Designing a nanobody against a Bacillaceae Gcp-like protein

The starting design was a 119-residue nanobody (VHH), modelled against a largely helical surface of a Gcp-like domain-containing protein from Bacillaceae.

Target sequence: MNILAMDTSNQLLGVAIVKDGVTLGEHVMHGHRDHSVRLLPAIEQLMKETKTTPADLDRIVVGQGPGSYTGVRISMATAKTMAWALGIDVIGVSSLEALAHQGELFSGYVCPFFDARRGQVYTALYASNSDSFEQTEEIVNPLFSDWLEQLREKGEKILFLSPDIEMYRSMIIEVLGEQAVIPESAIHYARPSVLAQIGAERKADDMHQIVPNYVRMTEAESNWLKQQEQQK

Starting nanobody: QVQLAETGGGLVQPGGARTLSCAASESISGSLSMGWYRQAPGKPRELVAEIYSDDEIIYGDSLKGRFTISRDNAANTVNLQMNNLAPEDTALYYCNAVVLTKEGFLDYWGQGTQVTVSS

Structure prediction before any mutation:
Amino acid sequence: MNILAMDTSNQLLGVAIVKDGVTLGEHVMHGHRDHSVRLLPAIEQLMKETKTTPADLDRIVVGQGPGSYTGVRISMATAKTMAWALGIDVIGVSSLEALAHQGELFSGYVCPFFDARRGQVYTALYASNSDSFEQTEEIVNPLFSDWLEQLREKGEKILFLSPDIEMYRSMIIEVLGEQAVIPESAIHYARPSVLAQIGAERKADDMHQIVPNYVRMTEAESNWLKQQEQQK
Amino acid sequence: QVQLAETGGGLVQPGGARTLSCAASESISGSLSMGWYRQAPGKPRELVAEIYSDDEIIYGDSLKGRFTISRDNAANTVNLQMNNLAPEDTALYYCNAVVLTKEGFLDYWGQGTQVTVSS
């Protein structure tokens, strides 16, 4: 199965080609938000480099966010349009889930998150052990300080994964102390090859029903963010 | 074989406004994206605005709030409204469309229309 995966929901642009579980190529790049790196050129170049034509694709996997309103919509529109034109399936995968899988070998809780401004985050919680990796909290948009107090009550160690980790490192340590595990490594990013592997195991979605993950925003917040991103 | 033709360029006073239009020879409703780019002398080509198939829009960073892209599928056009023009906006403006085929991506470019903002 030849899979194209894409995600532009957050500060990184990610694209990958995975063939029969083997990553043929993967691009993860900064610069999407300042428009120095663009989705369609990145897909085209990756397909050339991996010698993959559009006709070779069996499935498209796309990050649903949560994340930047404009960023999530661009990858979704591109994925749906390509899938429709090629007559293939499109699979939506949570960008938080893809990030969380970077911690699947950790014993305890895995907490992926993205900054959502005003001290809020998009986040979820996963329980991980040698036998399973399961979501235990739905995707939510809390104040991070309130979320950390809730996590403290779990009593077990919590691995934090985020491209925004530096913004919140001090707060995490202050509230959780030794309960918090914050890796120093490059695993703080959702990888598009991981997105592809998750999507390979899923039942195909109706492409008209695949939508960005809009976690509980007020109408005013949604309208404001849309206006700001269209004007940037 | 899509052909793109830009119109609406010319000389404009600082603070002025201009609308560029891009006419496509064939339907553009199935394109992955359409957009406007510009190139000033001695500078690399840069994004001005890009509109995706679902009408989602990206603007270039330096153009915040001054430019508006729109698409009219019935007229088969993509338009760029430019307001509050300044000398740094002087450039050759190109229309672009990206179309997917089974063999690959096709990038279509117009020949460009010059916009010159007088000092």
């Amino acid at each position: 199965m030849n899979i194209l995966a894409m995600d532009t929901s957050n500060q990184l642009l990610g694209v990958a080609i995975v063939k029969d579980g083997v990553t043929l190529g993967e691009h993860v790049m900064h610069g999407h938000r300042d428009h120095s790196v663009r989705l369609l050129p990145a897909i085209e170049q990756l397909m050339k480099e991996t010698k993959t034509t559009p006709a070779d694709l069996d499935r498209i996997v796309v990050g649903q966010g949560p994340g930047s309103y404009t960023g999530v919509r661009i990858s979704m529109a591109t994925a749906k349009t390509m899938a429709w034109a090629l007559g293939i399936d499109v699979i939506g995968v949570s960008s938080l889930e893809a990030l969380a899988h970077q911690g699947e070998l950790f014993s305890g809780y895995v907490c992926p998150f993205f900054d959502a401004r005003r001290g809020q985050v998009y986040t979820a919680l996963y329980a991980s052990n040698s036998d399973s990796f399961e979501q235990t909290e739905e995707i939510v948009n809390p104040l991070f300080s309130d979320w950390l107090e809730q996590l403290r009550e779990k009593g077990e160690k919590i691995l934090f994964l985020s491209p925004d980790i530096e913004m919140y490192r001090s707060m995490i340590i202050e509230v959780l102390g030794e309960q918090a595990v914050i890796p120093e490594s490059a695993i703080h990013y959702a990888r598009p090859s991981v997105l592809a592997q998750i999507g390979a195991e899923r039942k195909a979605d109706d492409m008209h029903q695949i939508v960005p993950n809009y976690v509980r925003m007020t109408e005013a917040e949604s309208n404001w963010l849309k206006q700001q991103e269209q004007q940037k | 074989q899509v052909q793109l033709a830009e119109t609406g360029g010319g000389l404009v006073q600082p603070g002025g406004a201009r609308t560029l239009s891009c006419a496509a020879s064939e339907s553009i409703s199935g394109s992955l994206s359409m957009g406007w780019y510009r190139q000033a002398p001695g500078k690399p080509r840069e994004l001005v605005a890009e509109i995706y198939s679902d009408d989602e829009i990206i603007y270039g960073d330096s153009l915040k709030g001054r430019f508006t892209i729109s698409r009219d599928n019935a007229a088969n056009t993509v338009n760029l409204q430019m307001n509050n023009l300044a000398p740094e906006d002087t450039a050759l403006y190109y229309c672009n469309a990206v179309v997917l085929t089974k063999e690959g991506f096709l990038d279509y470019w117009g020949q460009g229309t010059q916009v010159t903002v007088s000092s």

Every structure and binding outcome here was computed rather than measured. Residues are numbered sequentially along each chain, not by an antibody scheme.

All three binding loops met the target. In CDR1, L32 lay against target L40, T81 and M82. In CDR2, Y52 and I58 rested on target I74, while E50 and E56 formed salt bridges with target R38 and R73, respectively. In CDR3, L100 and F105 covered a mostly nonpolar patch around target M82. The framework also contributed, with Y37 hydrogen bonding to target R38. Each mutant was made from, and compared with, the best design so far, called the reference.

1. The first mutant combined Y59T in CDR2 with V98I in CDR3. Y59 had made a backbone hydrogen bond with target H35, and V98 had touched target L40. Following these edits, the complex showed essentially unchanged predicted binding, and neither was kept. T59 had no stable partner, while I98 still met L40. The bond to H35 was probably dispensable, and there seemed to be room beside L40 for an extra carbon.

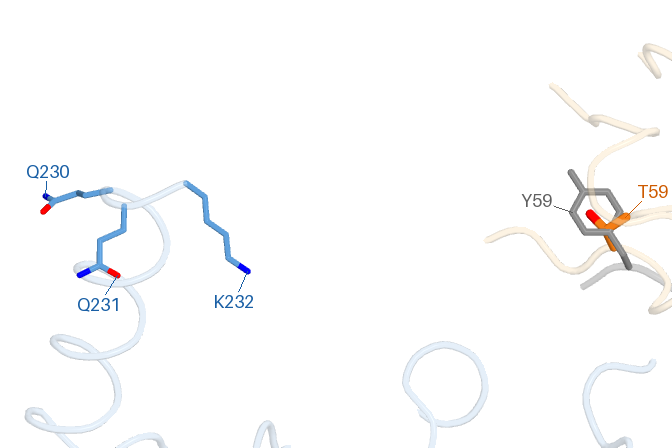
The Y59T edit near target Q230, Q231 and K232, with the old side chain in gray, the new one in orange and target residues in blue. Throughout, dashed lines are the polar contacts of just the one model drawn; the discussion ignores those that don't recur across predictions.

2. Y52F and S53I each removed a hydroxyl from CDR2. Y52 had lain against target L40 and I74, and S53 had hydrogen bonded to target T81. In the model, the pair appeared to have little effect on binding, so the reference stood. F52 now rested on target A77, T78 and T81, I53 reached target W84, and binder Y59 picked up target W224 and Q228. The new packing may simply have offset the contacts given up.

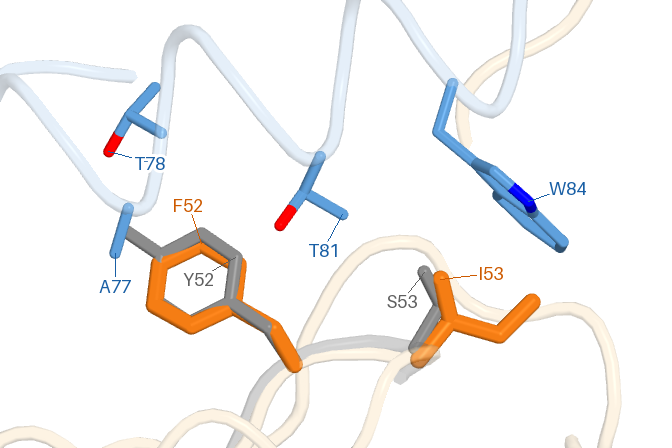
Y52F and S53I with target A77, T78, T81 and W84, the old binder overlaid on the new pose.

3. Y52W enlarged the ring that touched target L40 and I74, and Y59H replaced the residue with the backbone bond to target H35. With these edits, the nanobody was predicted to bind far worse, and both were dropped. It could not be placed reliably on the target, so there were no new contacts to read. Since position 59 had tolerated threonine, the bulky tryptophan was the likelier cause, although the edits were not separated.

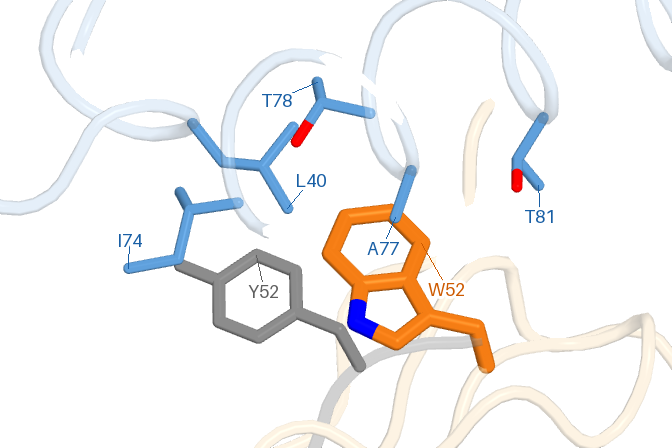
Y52W among target L40, I74, A77, T78 and T81.

4. Y52K, on its own, put a flexible, positively charged chain in place of the ring beside target L40 and I74. Following this edit, predicted binding was severely impaired, and tyrosine stayed. No dependable binding geometry emerged. Burying a charge among nonpolar side chains is costly, and lysine probably also failed to replace the flat packing surface of the ring.

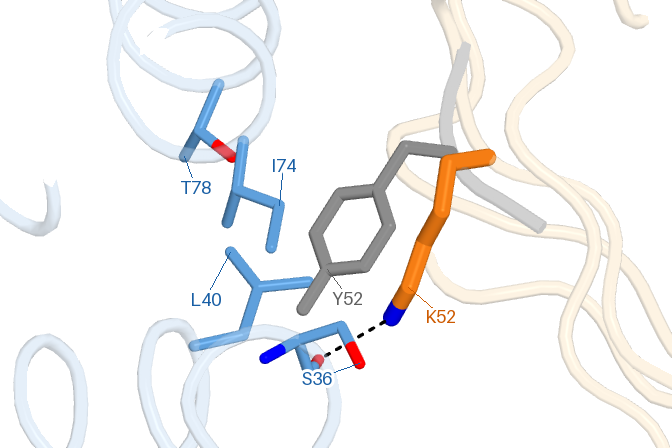
Y52K with target S36, L40, I74 and T78.

5. F105P changed a CDR3 residue that had spanned target I43, E44, M47 and M82. The edit appeared to impair modelled binding greatly and was discarded. The nanobody's position became too uncertain to assign contacts. Proline offers much less nonpolar surface, restricts the backbone and lacks an amide hydrogen, so it may have both emptied the patch and distorted the loop.

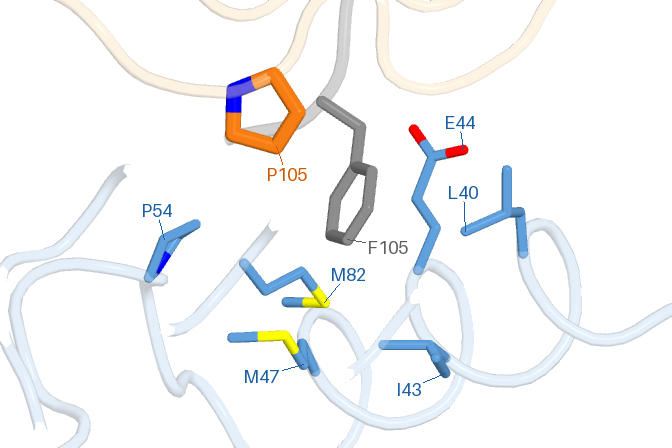
F105P overlaid on the earlier pose, with target L40, I43, E44, M47, P54 and M82.

6. T101L altered a CDR3 residue that only grazed target P54. With leucine there, the nanobody was expected to bind about equally well, and the starting design remained the reference. L101 likewise just brushed P54, although binder Y59 gained contact with target W224. Added hydrophobic bulk presumably achieved little where it had so little to lie against.

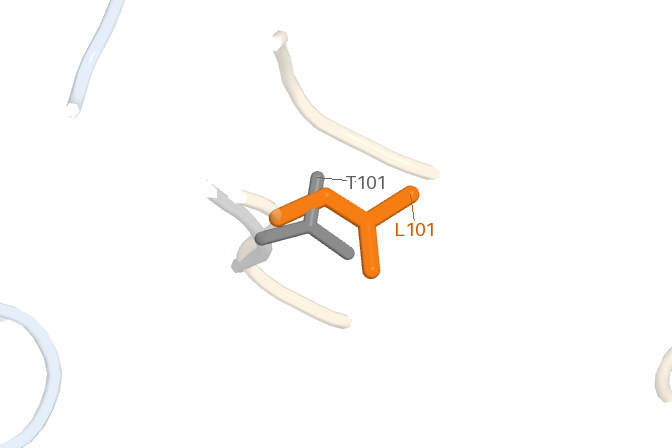
The T101L edit, with no target residue near enough to be drawn.

7. This mutant paired D54I in CDR2 with K102R in CDR3. D54 had scarcely reached target R73 and A77, while K102 had touched target A55 and shared a backbone-to-backbone hydrogen bond with it. Following these edits, the complex showed greatly improved predicted binding, and the mutant became the reference. I54 settled against target K80, T81 and W84, R102 preserved the contacts with A55, and binder Y59 gained a backbone hydrogen bond with target T70. A plausible reading is that isoleucine suited the tryptophan ring and the nonpolar stem of the lysine. Neither edit was tested alone, however, so the gain belonged to the pair.

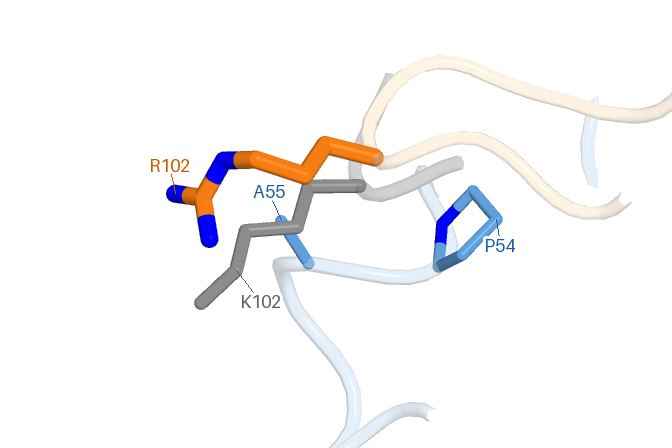
K102R beside target P54 and A55.

8. I57D placed an acid at a CDR2 position that, in the new reference, made a backbone hydrogen bond with target R73. In the prediction, it appeared to impair binding, and it was not kept. D57 found no lasting partner, and the nanobody shifted. Binder Y52 slid from target A77 and T78 back to L40 and I74, binder S53 regained its bond to target T81, and binder I54 lost target K80. A nearby arginine thus did not guarantee a salt bridge, and isoleucine may have helped hold the loop in place.

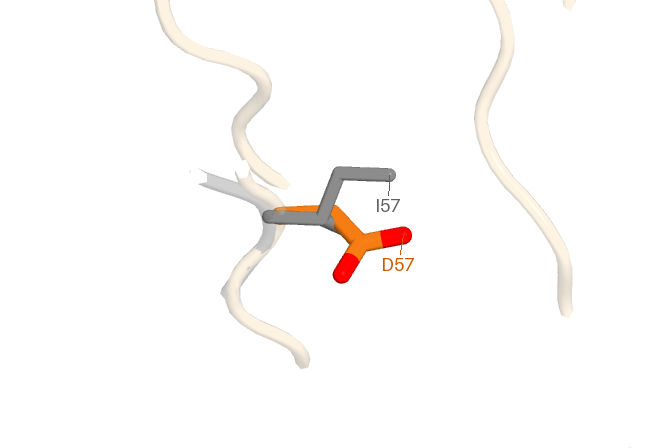
I57D, with the old binder overlaid on the new pose and no target residue near enough to be drawn.

9. I58L in CDR2 came with L100D in CDR3. I58 had leaned on target R73 and I74, and L100 on target P54, M82 and L86. With both edits made, the nanobody was predicted to bind much worse, leaving the reference as it was. The model gave no trustworthy arrangement of the complex. A carboxylate in a nonpolar patch seemed more damaging than an exchange of isomers, but I58L could not be excluded.

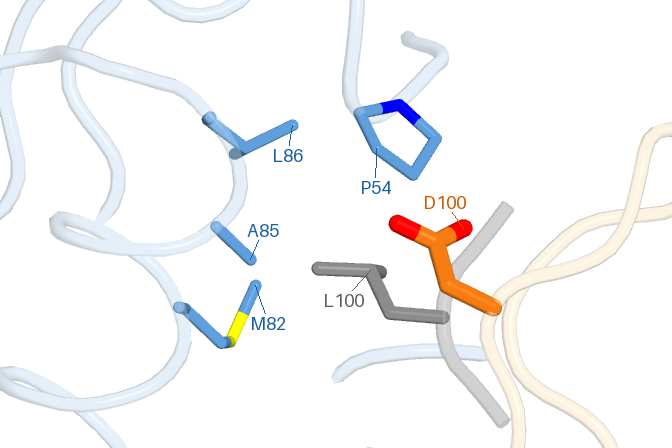
L100D overlaid on the earlier pose, with target P54, M82, A85 and L86.

10. Y52A trimmed to a methyl group the side chain that now touched target A77 and hydrogen bonded to target T78. Following this edit, computed binding fell sharply, and Y52 was retained. A52 made no consistent contact. Binder I58 also lost target R73, and binder Y59 and D61 lost their hydrogen bonds with target T70. Together with the phenylalanine, tryptophan and lysine mutants, this suggested that a single aromatic ring fitted here and helped seat the neighboring stretch of chain.

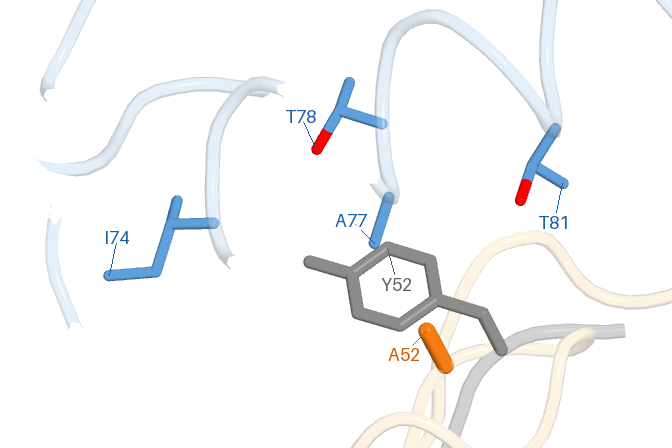
Y52A with target I74, A77, T78 and T81.

11. I54V and L100G shrank two side chains. I54 had contacted target K80, T81 and W84, and L100 had covered target P54, M82 and L86. The pair appeared to weaken predicted binding greatly and was set aside. V54 kept the same partners, whereas G100 held none steadily. Binder Y52 lost its bond to target T78, and binder F105 lost target M47 while gaining a backbone hydrogen bond with target E44. Removing leucine was the likelier cause, consistent with mutant 9, though position 100 was never edited alone.

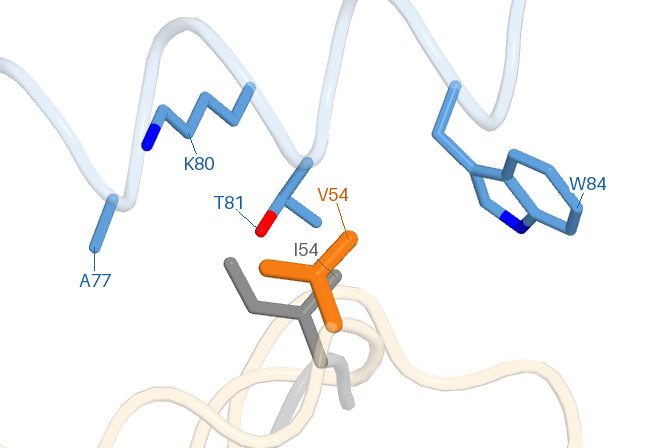
I54V with target A77, K80, T81 and W84.

12. S33V changed a CDR1 residue that made only glancing contact with target L40. With valine there, the nanobody was predicted to bind better, and the edit joined D54I and K102R in the reference. V33 still hardly reached L40, so the contacts did not explain the gain.

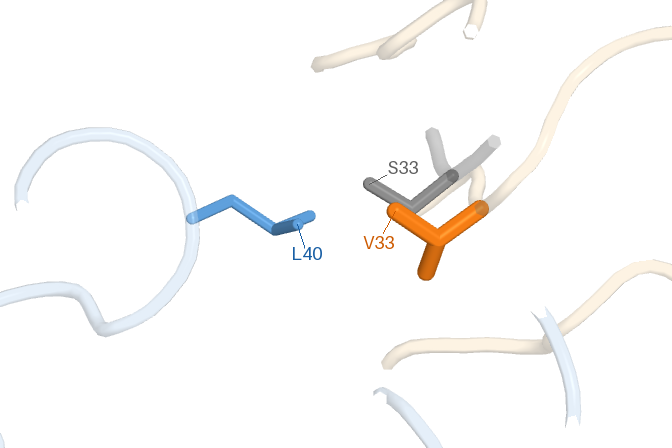
S33V beside target L40.

13. L32F added a ring to CDR1, while F105L removed one from CDR3. L32 had touched target L40, T81 and M82, and F105 had covered target L40, I43, E44, M47 and M82. Following these edits, the complex showed improved binding in the model, and both were carried forward. F32 kept the old partners and added target T78. L105 gave up M47, retained the rest and made a backbone hydrogen bond with E44. Because both positions bordered L40 and M82, the exchange may have distributed bulk better over a shared surface, but the separate contributions were unknown.

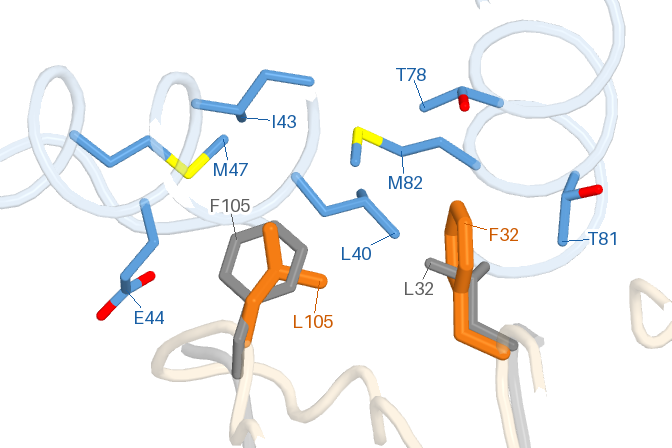
L32F and F105L with target L40, I43, E44, M47, T78, T81 and M82.

14. Y52F in CDR2 was combined with the charge reversal E103R in CDR3. Y52 had rested on target A77, T78 and T81, and E103 had only skimmed target T53 and P54. With these edits, the nanobody was expected to bind about as well as before, and neither was adopted. Both new residues reproduced the old contacts. The ring at 52 seemed to matter more than its hydroxyl, and position 103 was probably too peripheral for its charge to count for much.

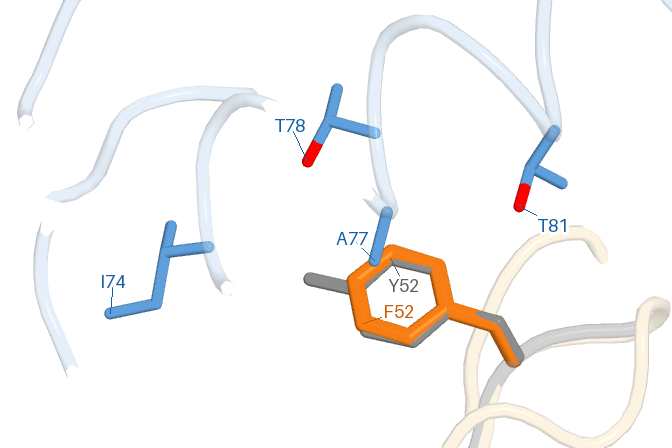
Y52F with target I74, A77, T78 and T81.

The best design overall was mutant 13, carrying L32F, S33V, D54I, K102R and F105L. Its interface was modelled with confidence, and it was predicted to bind far better than the starting design.

Final nanobody: QVQLAETGGGLVQPGGARTLSCAASESISGSFVMGWYRQAPGKPRELVAEIYSIDEIIYGDSLKGRFTISRDNAANTVNLQMNNLAPEDTALYYCNAVVLTREGLLDYWGQGTQVTVSS

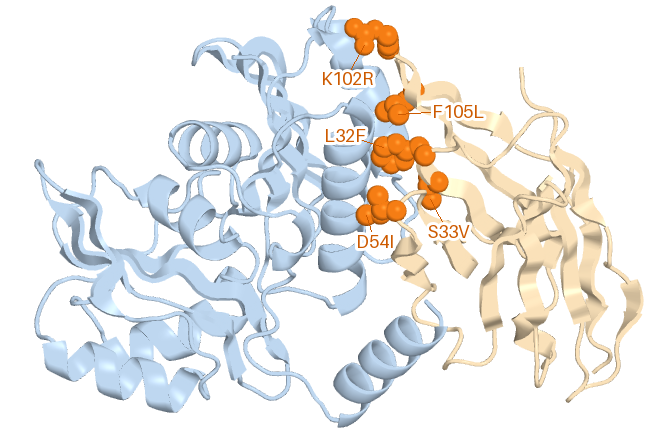
The whole final complex, with the target in pale blue, the nanobody in pale orange and the side chains that differ from the start as orange spheres.

For this target, the predictions favor well-fitted nonpolar side chains across the helical surface. Binder F32 and L105, favored as a pair, share the patch around target L40 and M82, and binder L100 covers target P54 and L86. Position 52 suits tyrosine or phenylalanine against target A77, T78 and T81. Isoleucine at 54, introduced alongside R102, lies against target K80, T81 and W84, and valine is preferred to serine at 33. Polar contacts surround this core, although their importance was mostly untested: binder E56 and D107 form salt bridges with target R73 and R38, respectively, and binder I57, R102 and L105 make backbone hydrogen bonds.

The predictions argue against lysine or alanine at binder position 52, aspartate at 57 and proline at 105. Less certainly, because the edits came in pairs, they also disfavor tryptophan at 52 and aspartate or glycine at 100. The edits tried at the marginal positions 101 and 103 offered no predicted benefit.